Client: The target is a DUF1330 domain-containing protein from Agromyces: MCCLLWAQPGLEDDLVAYEDRVLALLPDYGIEVTERIRSDRGPQRPVEVQLYRVPGQALLDAYLADPRRLELAAERDRVVARTELFRVSSP

The starting antibody Fv, numbered sequentially along each chain, is: VH: EVQLVQSGAEVKKPGASVKVSCKASGYTTTEAQVHWVRQAPGQGLEWIGGILEPLGNTVYRRKFQGRVTMTADTSTSTVYMELSSLRSEDTAVYYCARQELNPEDVVWGQGTLVTVSS VL: DVQVTQSPSSLSASVGDRVTITCRSSQSIVEYPYFITYSWYLHKPGKAPQLLIYEGSNRASGVPDRFSGSGSGTDFTLTISSLQPEDFATYYCMQSFAMINTFGQGTKVEIK

Structure prediction before any mutation:
């Protein structure tokens, strides 16, 4: 899985801090962050690119529904401007 | 090959509770979502909720929140759905469905008729 | 709560006809991860539902190629390219997001 994250203007560091909190939940679901890359800051670039190894959709769905992640929804809405999440594979 | 066997038909009076079991065998992973879906006579399919095995996380449709409880017993590979405060409109066939890690890998139980009548 | 609406609610068709069923979700996906998926099920009385299409366009194992799924966002379509006698059934779309599943109201396909 690949995730692209755009921050609200001026909240790039806060987005990274928010992501630190939600990504800490991933091991409970067997999901591994294989890459976490911060890009150059700019309104057209994502602040962060993340790659995950996901064992299957059942576990990803459960992570997305985790109450601890849902409790952070107000912070997510405050710092994240845009998210793209899509499936990727190695050649 | 994955198989789901549900408990037998139930007849209940209004106000009672029912607990339906769903036993899995032949699965290749222990991690799975088990969902409960019902169909009342003349009605469409209605999702009730789901549970993630083995962690036990649950999500319920809002309509059923407070009346439904889903649990799992990993030692017997069995998931339970308990519906309380039964009414006549809860009369339906109740299905369990197990979705393993691949989204195509979904298996359904045979269904359990629950009849609520006075 | 998300609502999923199918159109039409019922239809009559002849063997060999092309059948199209549409599905629309009330949910906006702008604020969520993009991994909202759609499935299509076939359901006959007395039998468990049968998965036809998963993740919008993928046929489940053993499903004939006359069944296809397409669409994006909140609008999805099931097409049966040449209706067969065994395709008489009720069809359901289902939206999945974060363990929450929402069925459409169903489309009954009757064979003339």
């Amino acid at each position: 899985m690949c995730c692209l994250l755009w921050a609200q203007p001026g909240l790039e560091d806060d987005l990274v801090a928010y992501e630190d909190r939600v990504l800490a939940l991933l091991p409970d679901y067997g999901i591994e962050v294989t890459e976490r890359i911060r890009s150059d800051r700019g309104p057209q670039r994502p602040v962060e690119v993340q790659l995950y190894r996901v064992p299957g959709q059942a576990l990803l769905d459960a992570y997305l529904a985790d109450p601890r992640r849902l409790e952070l929804a107000a912070e997510r809405d405050r710092v994240v401007a845009r998210t793209e999440l899509f499936r990727v594979s190695s050649p | 090959e994955v198989q789901l066997v549900q408990s037998g038909a139930e007849v209940k009076k209004p106000g009672a509770s029912v607990k339906v079991s769903c036993k899995a065998s032949g699965y290749t992973t222990t991690e799975a979502q088990v969902h409960w879906v019902r169909q009342a006579p003349g009605q469409g399919l209605e999702w009730i909720g789901g549970i993630l095995e083995p962690l036990g996380n649950t999500v319920y449709r809002r309509k059923f929140q407070g009346r439904v409880t889903m649990t799992a017993d990993t030692s017997t590979s069995t998931v339970y759905m308990e519906l309380s405060s039964l009414r006549s409109e809860d009369t339906a066939v109740y299905y369990c469905a197990r979705q393993e890690l691949n989204p195509e890998d979904v298996v359904w139980g045979q269904g359990t008729l629950v009849t609520v009548s006075s | 709560d998300v609502q999923v609406t199918q159109s039409p609610s019922s239809l009559s068709a002849s063997v060999g006809d092309r059948v199209t069923i549409t599905c629309r979700s009330s949910q906006s996906i702008v604020e969520y991860p993009y991994f909202i998926t759609y499935s299509w099920y076939l359901h006959k009385p007395g039998k468990a539902p049968q998965l036809l299409i998963y993740e919008g366009s993928n046929r489940a194992s053993g499903v004939p190629d006359r069944f296809s799924g397409s669409g994006s966002g909140t609008d999805f379509t099931l097409t049966i390219s040449s209706l067969q006698p065994e395709d008489f059934a009720t069809y359901y779309c289902m939206q999945s997001f974060a363990m929450i599943n929402t069925f459409g109201q169903g489309t009954k396909v009757e064979i003339k």

What does the site look like?

Consultant: The heavy chain meets target Tyr29 and a helix beginning at Gln57. The light chain shares that helix and reaches target Met1, Leu85 and Arg87. Structures and outcomes alike come from computation, with no assay behind them.

Client: What happens with heavy-chain Leu101Asn/light-chain Ala98Glu?

Consultant: Leu101 rests against target Gly56 and Leu59 and shares a backbone hydrogen bond with Gln57; Ala98 meets target Leu64 and Ala65. The mutant is predicted to bind far more weakly than the start, which remains our reference, the best design so far. No reliable pose emerges. Polar groups may suit these nonpolar spots poorly, but neither substitution can be singled out.

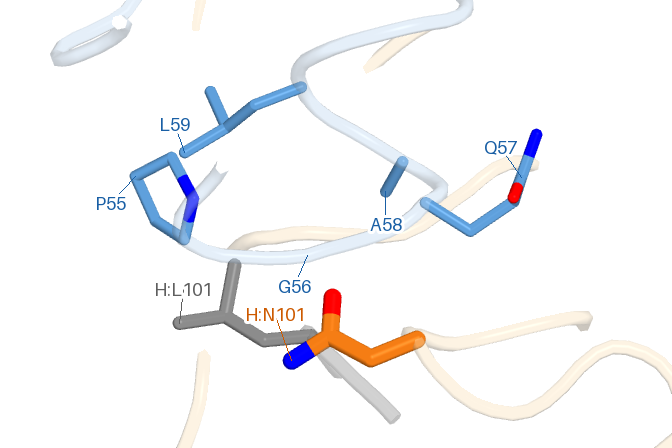
Heavy-chain Leu101Asn beside target Pro55 to Leu59, with the old side chain gray, the new orange and the target blue. Here and below, any dashes link polar atoms that lie close in one sampled model; some don't hold up in repeat predictions, and the text doesn't count them.

Client: And light-chain Phe97Tyr?

Consultant: Phe97 only grazes target Leu64. The substitution is predicted to be strongly advantageous and enters the reference. Tyr97 makes no lasting target contact, but light-chain Glu31 gains salt bridges to target Arg69 and Arg76, suggesting an indirect effect on loop positioning.

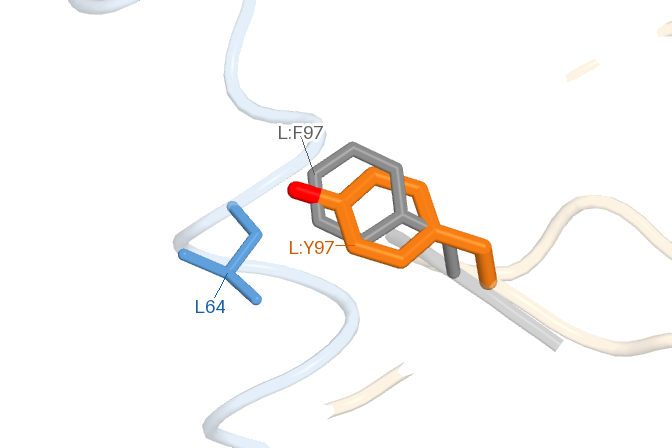
Light-chain Phe97Tyr near target Leu64.

Client: How about heavy-chain Leu101Ser/light-chain Phe35Trp?

Consultant: Leu101 holds target Gly56 through Leu59, while Phe35 lies against target Met1, Leu60 and Leu85. This pair is predicted to be severely damaging. Ser101 hardly reaches the target, Trp35 trades target Leu85 for Arg87, and the salt bridge to target Arg69 disappears. Both hydrophobic anchors appear disturbed.

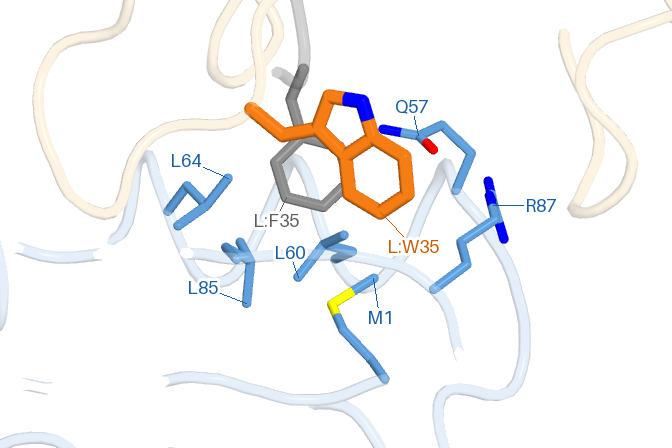
Light-chain Phe35Trp among target Met1, Leu60, Leu85 and Arg87.

Client: What does heavy-chain Leu101Ser do alone?

Consultant: Besides covering target Leu59, Leu101 makes backbone hydrogen bonds to Gln57 and Ala58. This mutant is predicted to bind more weakly. Serine loses both packing and bonds, so leucine's side chain probably seats the backbone. The drop is smaller than the pair's, implying that light-chain Trp35 adds its own cost.

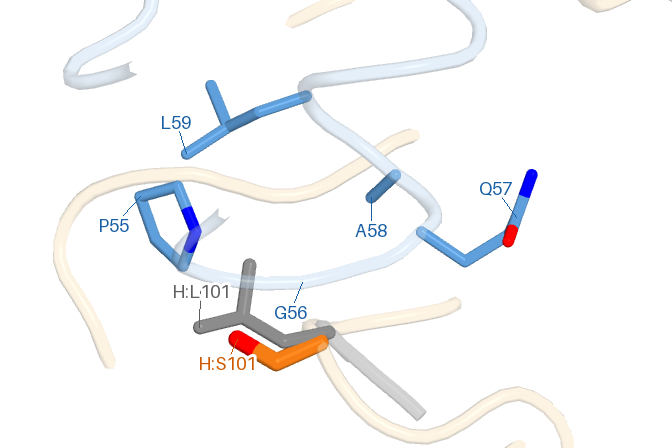
Heavy-chain Leu101Ser beside target Pro55 to Leu59.

Client: And heavy-chain Glu31Leu?

Consultant: Glu31 leans on target Leu59. With leucine, the antibody is predicted to bind much more weakly. Leu31 keeps that contact, although heavy-chain Leu52 loses its own with the same residue. The contacts do not readily explain so large a loss.

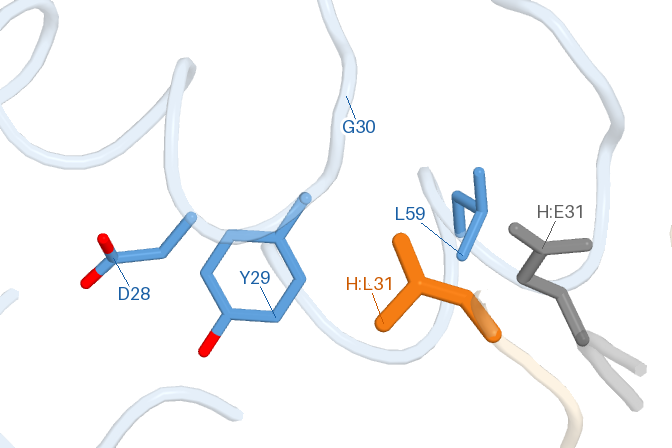
Heavy-chain Glu31Leu near target Tyr29 and Leu59.

Client: What about light-chain Ala98Asn?

Consultant: Ala98 sits against target Leu64 and Ala65. Asparagine is predicted to be highly damaging. It keeps only Leu64, while heavy-chain Gln33 loses its hydrogen bond to target Asp61 and light-chain Glu55 its salt bridge to target Arg87. A larger polar group probably fits badly this close to the helix.

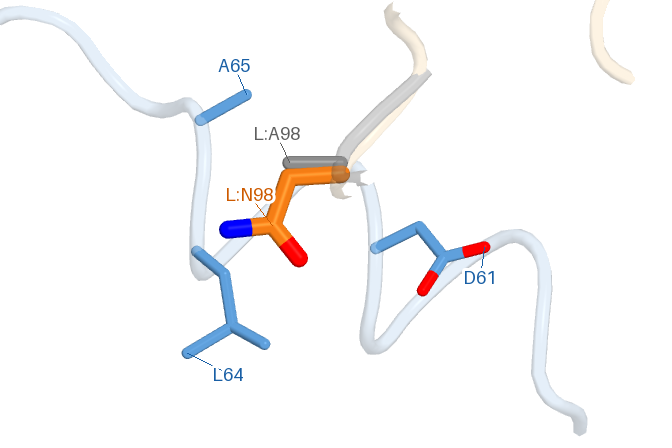
Light-chain Ala98Asn facing target Asp61, Leu64 and Ala65.

Client: How does heavy-chain Leu55Tyr/light-chain Tyr34Asp fare?

Consultant: Leu55 contacts target Asp28 and Tyr29, and Tyr34 contacts target Phe86. The combination is predicted to bind more weakly. Tyr55 adds target Leu59, but Asp34 finds no stable partner, and the bonds to target Gln57 and Arg87 break. Those losses may outweigh the added packing; either substitution could be responsible.

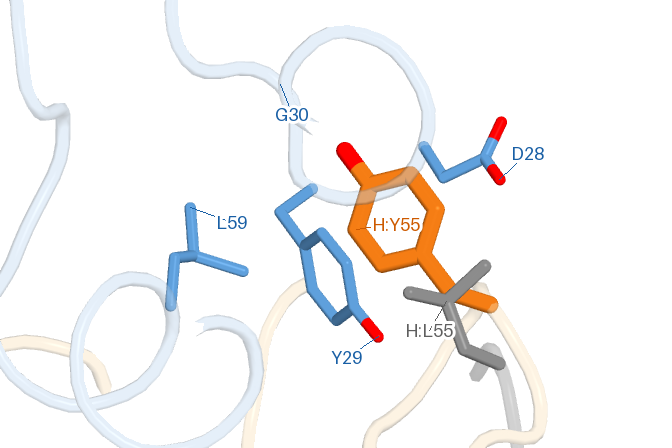
Heavy-chain Leu55Tyr near target Asp28, Tyr29 and Leu59.

Client: And heavy-chain Leu52Phe?

Consultant: Leu52 nestles among target Tyr29, Leu59 and Ala62. The mutant is predicted to bind more tightly and becomes the reference. Phe52 has the same partners, so its ring probably fills this hydrophobic patch better. Heavy-chain Asn57 also gains target Pro67 and light-chain Met99 gains target Ala65, though heavy-chain Leu101 lets go of target Gly56.

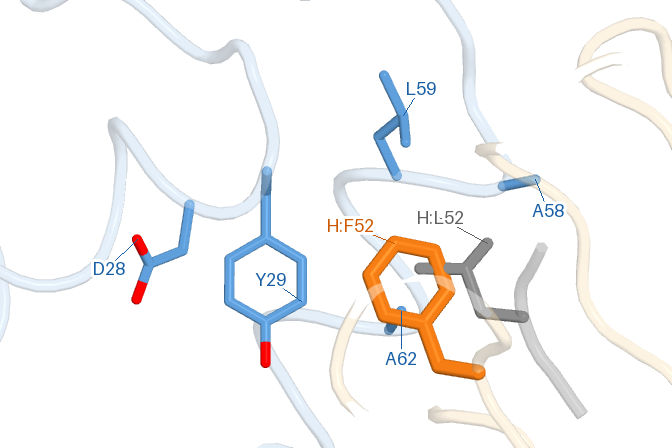
Heavy-chain Leu52Phe among target Tyr29, Leu59 and Ala62.

Client: What does light-chain Tyr34Glu do?

Consultant: Tyr34 now lies against target Phe86 and Arg87. Glutamate is predicted to be tolerated, leaving the reference unchanged. It merely brushes target Glu84 and Leu85, so the ring's contacts seem dispensable.

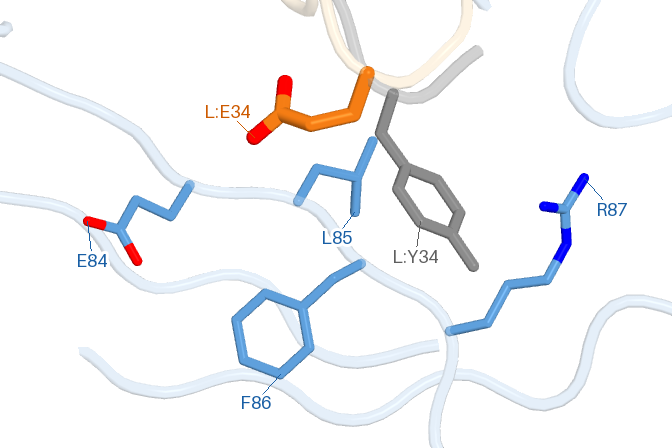
Light-chain Tyr34Glu beside target Glu84 to Arg87.

Client: And light-chain Phe35Leu?

Consultant: Phe35 touches target Met1, Gln57, Leu60 and Leu85. This mutant is predicted to bind about as tightly, so the reference stays. Leu35 keeps the two leucines, apparently the partners that matter, and light-chain Tyr32 picks up target Thr83.

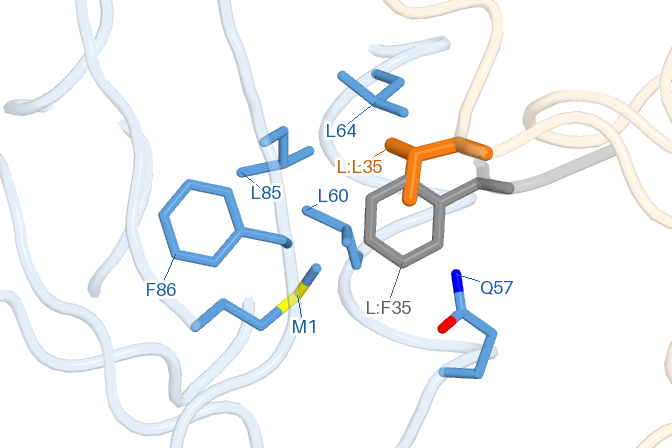
Light-chain Phe35Leu near target Met1, Gln57, Leu60 and Leu85.

Client: What about light-chain Tyr34Glu/Phe35Leu?

Consultant: The two rings cover target Leu85 through Arg87, plus Met1, Gln57 and Leu60. Replacing both is predicted to be advantageous, and the pair joins the reference. Glu34 now rests on target Leu85 and hydrogen-bonds to its backbone, Leu35 holds Leu60 and Leu85, and light-chain Tyr32 gains target Arg76 and Thr83. Since neither substitution helps alone, the smaller leucine may let glutamate approach the strand.

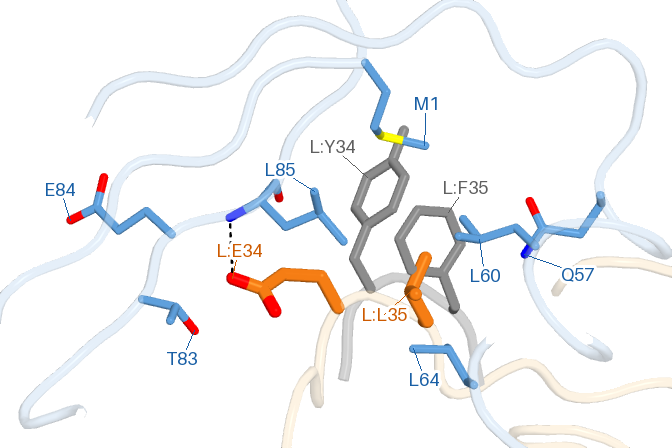
Light-chain Tyr34Glu/Phe35Leu near target Leu60, Thr83 and Leu85.

Client: How does light-chain Leu35Gly/Ala98Gly compare?

Consultant: Leu35 spans target Leu60 and Leu85, and Ala98 meets target Leu64. The double glycine is predicted to bind more weakly. Gly35 has no persistent contact, Gly98 only skims target Asp61, and light-chain Glu34 loses its hydrogen bond. Lost packing and looser loops are plausible causes, with each substitution's share unknown.

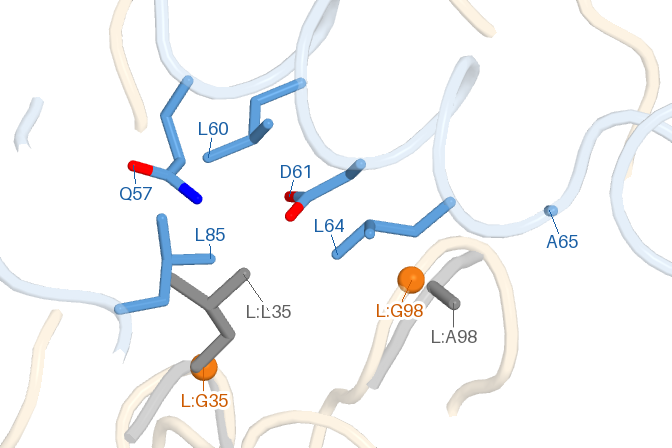
Light-chain Leu35Gly/Ala98Gly near target Leu60, Leu64 and Leu85.

Client: And heavy-chain Asn57Phe?

Consultant: Asn57 hydrogen-bonds to target Tyr29 and touches Pro67. Phenylalanine is predicted to be tolerated but is not carried forward. It spreads over target Tyr29, Ala62 and Ala65 through Pro67, and this broader packing may simply offset the lost hydrogen bond.

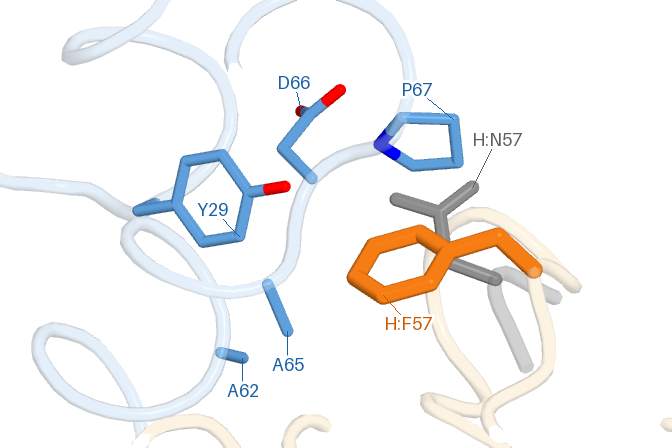
Heavy-chain Asn57Phe beside target Tyr29, Ala62 and Pro67.

Client: What happens with light-chain Glu55Gln?

Consultant: Glu55 forms the salt bridge with target Arg87. Predicted binding is essentially unchanged, and the reference stands. Gln55 scarcely reaches the arginine, suggesting that this charge pair contributes little.

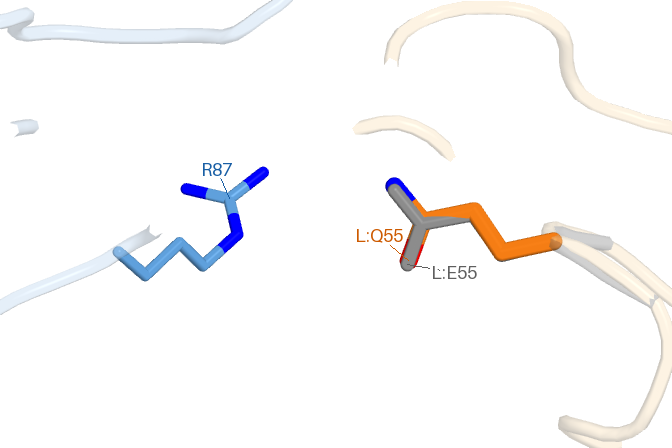
Light-chain Glu55Gln opposite target Arg87.

Client: And light-chain Tyr32Phe?

Consultant: Tyr32 contacts target Leu64, Arg76, Thr83 and Leu85. Removing its hydroxyl is predicted to be neutral, so the reference keeps tyrosine. Phe32 retains all but Arg76; the ring probably does most of the work.

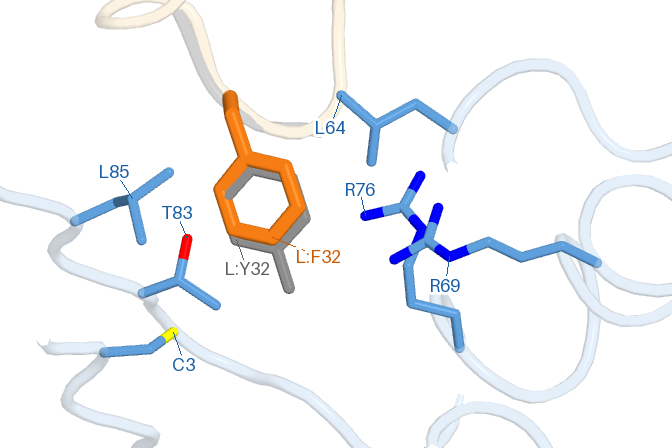
Light-chain Tyr32Phe among target Leu64, Arg76, Thr83 and Leu85.

Client: What about heavy-chain Phe52Tyr/light-chain Leu35Trp?

Consultant: Phe52 covers target Tyr29, Leu59 and Ala62, and Leu35 covers target Leu60 and Leu85. The pair is predicted to be damaging. Tyr52 keeps the same partners, while Trp35 adds target Met1, Gln57, Arg87 and a hydrogen bond to Asp61. However, light-chain Tyr32 loses target Arg76, and light-chain Met99 loses target Asp61. Tryptophan may crowd its neighbors, consistent with its earlier apparent cost, though the new hydroxyl could also matter.

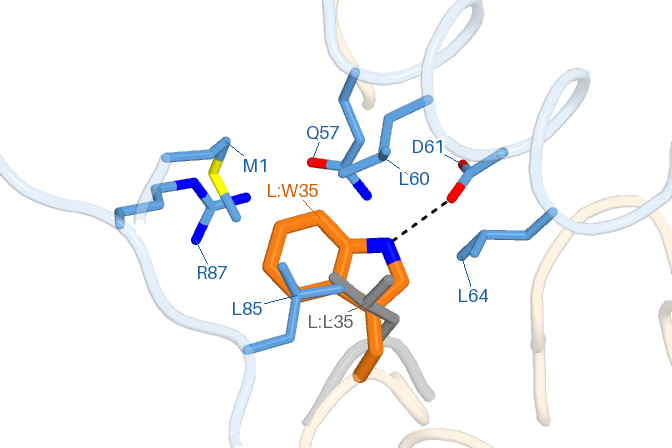
Light-chain Leu35Trp near target Met1, Leu60, Asp61, Leu85 and Arg87.

Client: Which design ranks highest overall?

Consultant: The one carrying heavy-chain Leu52Phe and light-chain Tyr34Glu/Phe35Leu/Phe97Tyr, which is predicted to bind far more tightly than the start: VH: EVQLVQSGAEVKKPGASVKVSCKASGYTTTEAQVHWVRQAPGQGLEWIGGIFEPLGNTVYRRKFQGRVTMTADTSTSTVYMELSSLRSEDTAVYYCARQELNPEDVVWGQGTLVTVSS VL: DVQVTQSPSSLSASVGDRVTITCRSSQSIVEYPELITYSWYLHKPGKAPQLLIYEGSNRASGVPDRFSGSGSGTDFTLTISSLQPEDFATYYCMQSYAMINTFGQGTKVEIK

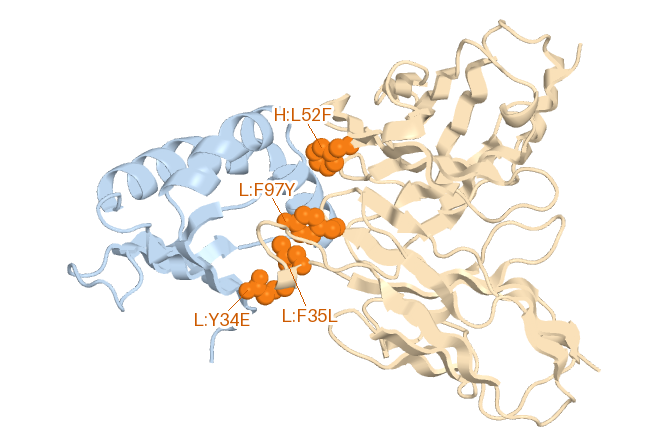
The whole final complex, with the target pale blue, the antibody pale orange and side chains differing from the start as orange spheres.

Client: So what does this target want from a binder?

Consultant: In the heavy chain, the predictions favor Phe52 over target Tyr29, Leu59 and Ala62, Leu101 at the start of the helix, and glutamate rather than leucine at 31. Position 57 accepts asparagine or phenylalanine.

In the light chain, they favor a small Ala98 against the helix, Leu35 paired with Glu34 at target Leu85, and Tyr97, which accompanies salt bridges from Glu31 to target Arg69 and Arg76. Either tyrosine or phenylalanine serves at 32, and the charge at 55 appears optional.

They disfavor serine at heavy-chain 101 and asparagine at light-chain 98. Tryptophan and glycine at light-chain 35 also look best avoided, although that evidence comes only from paired substitutions. Well-fitted side chains seem to matter more here than additional contacts.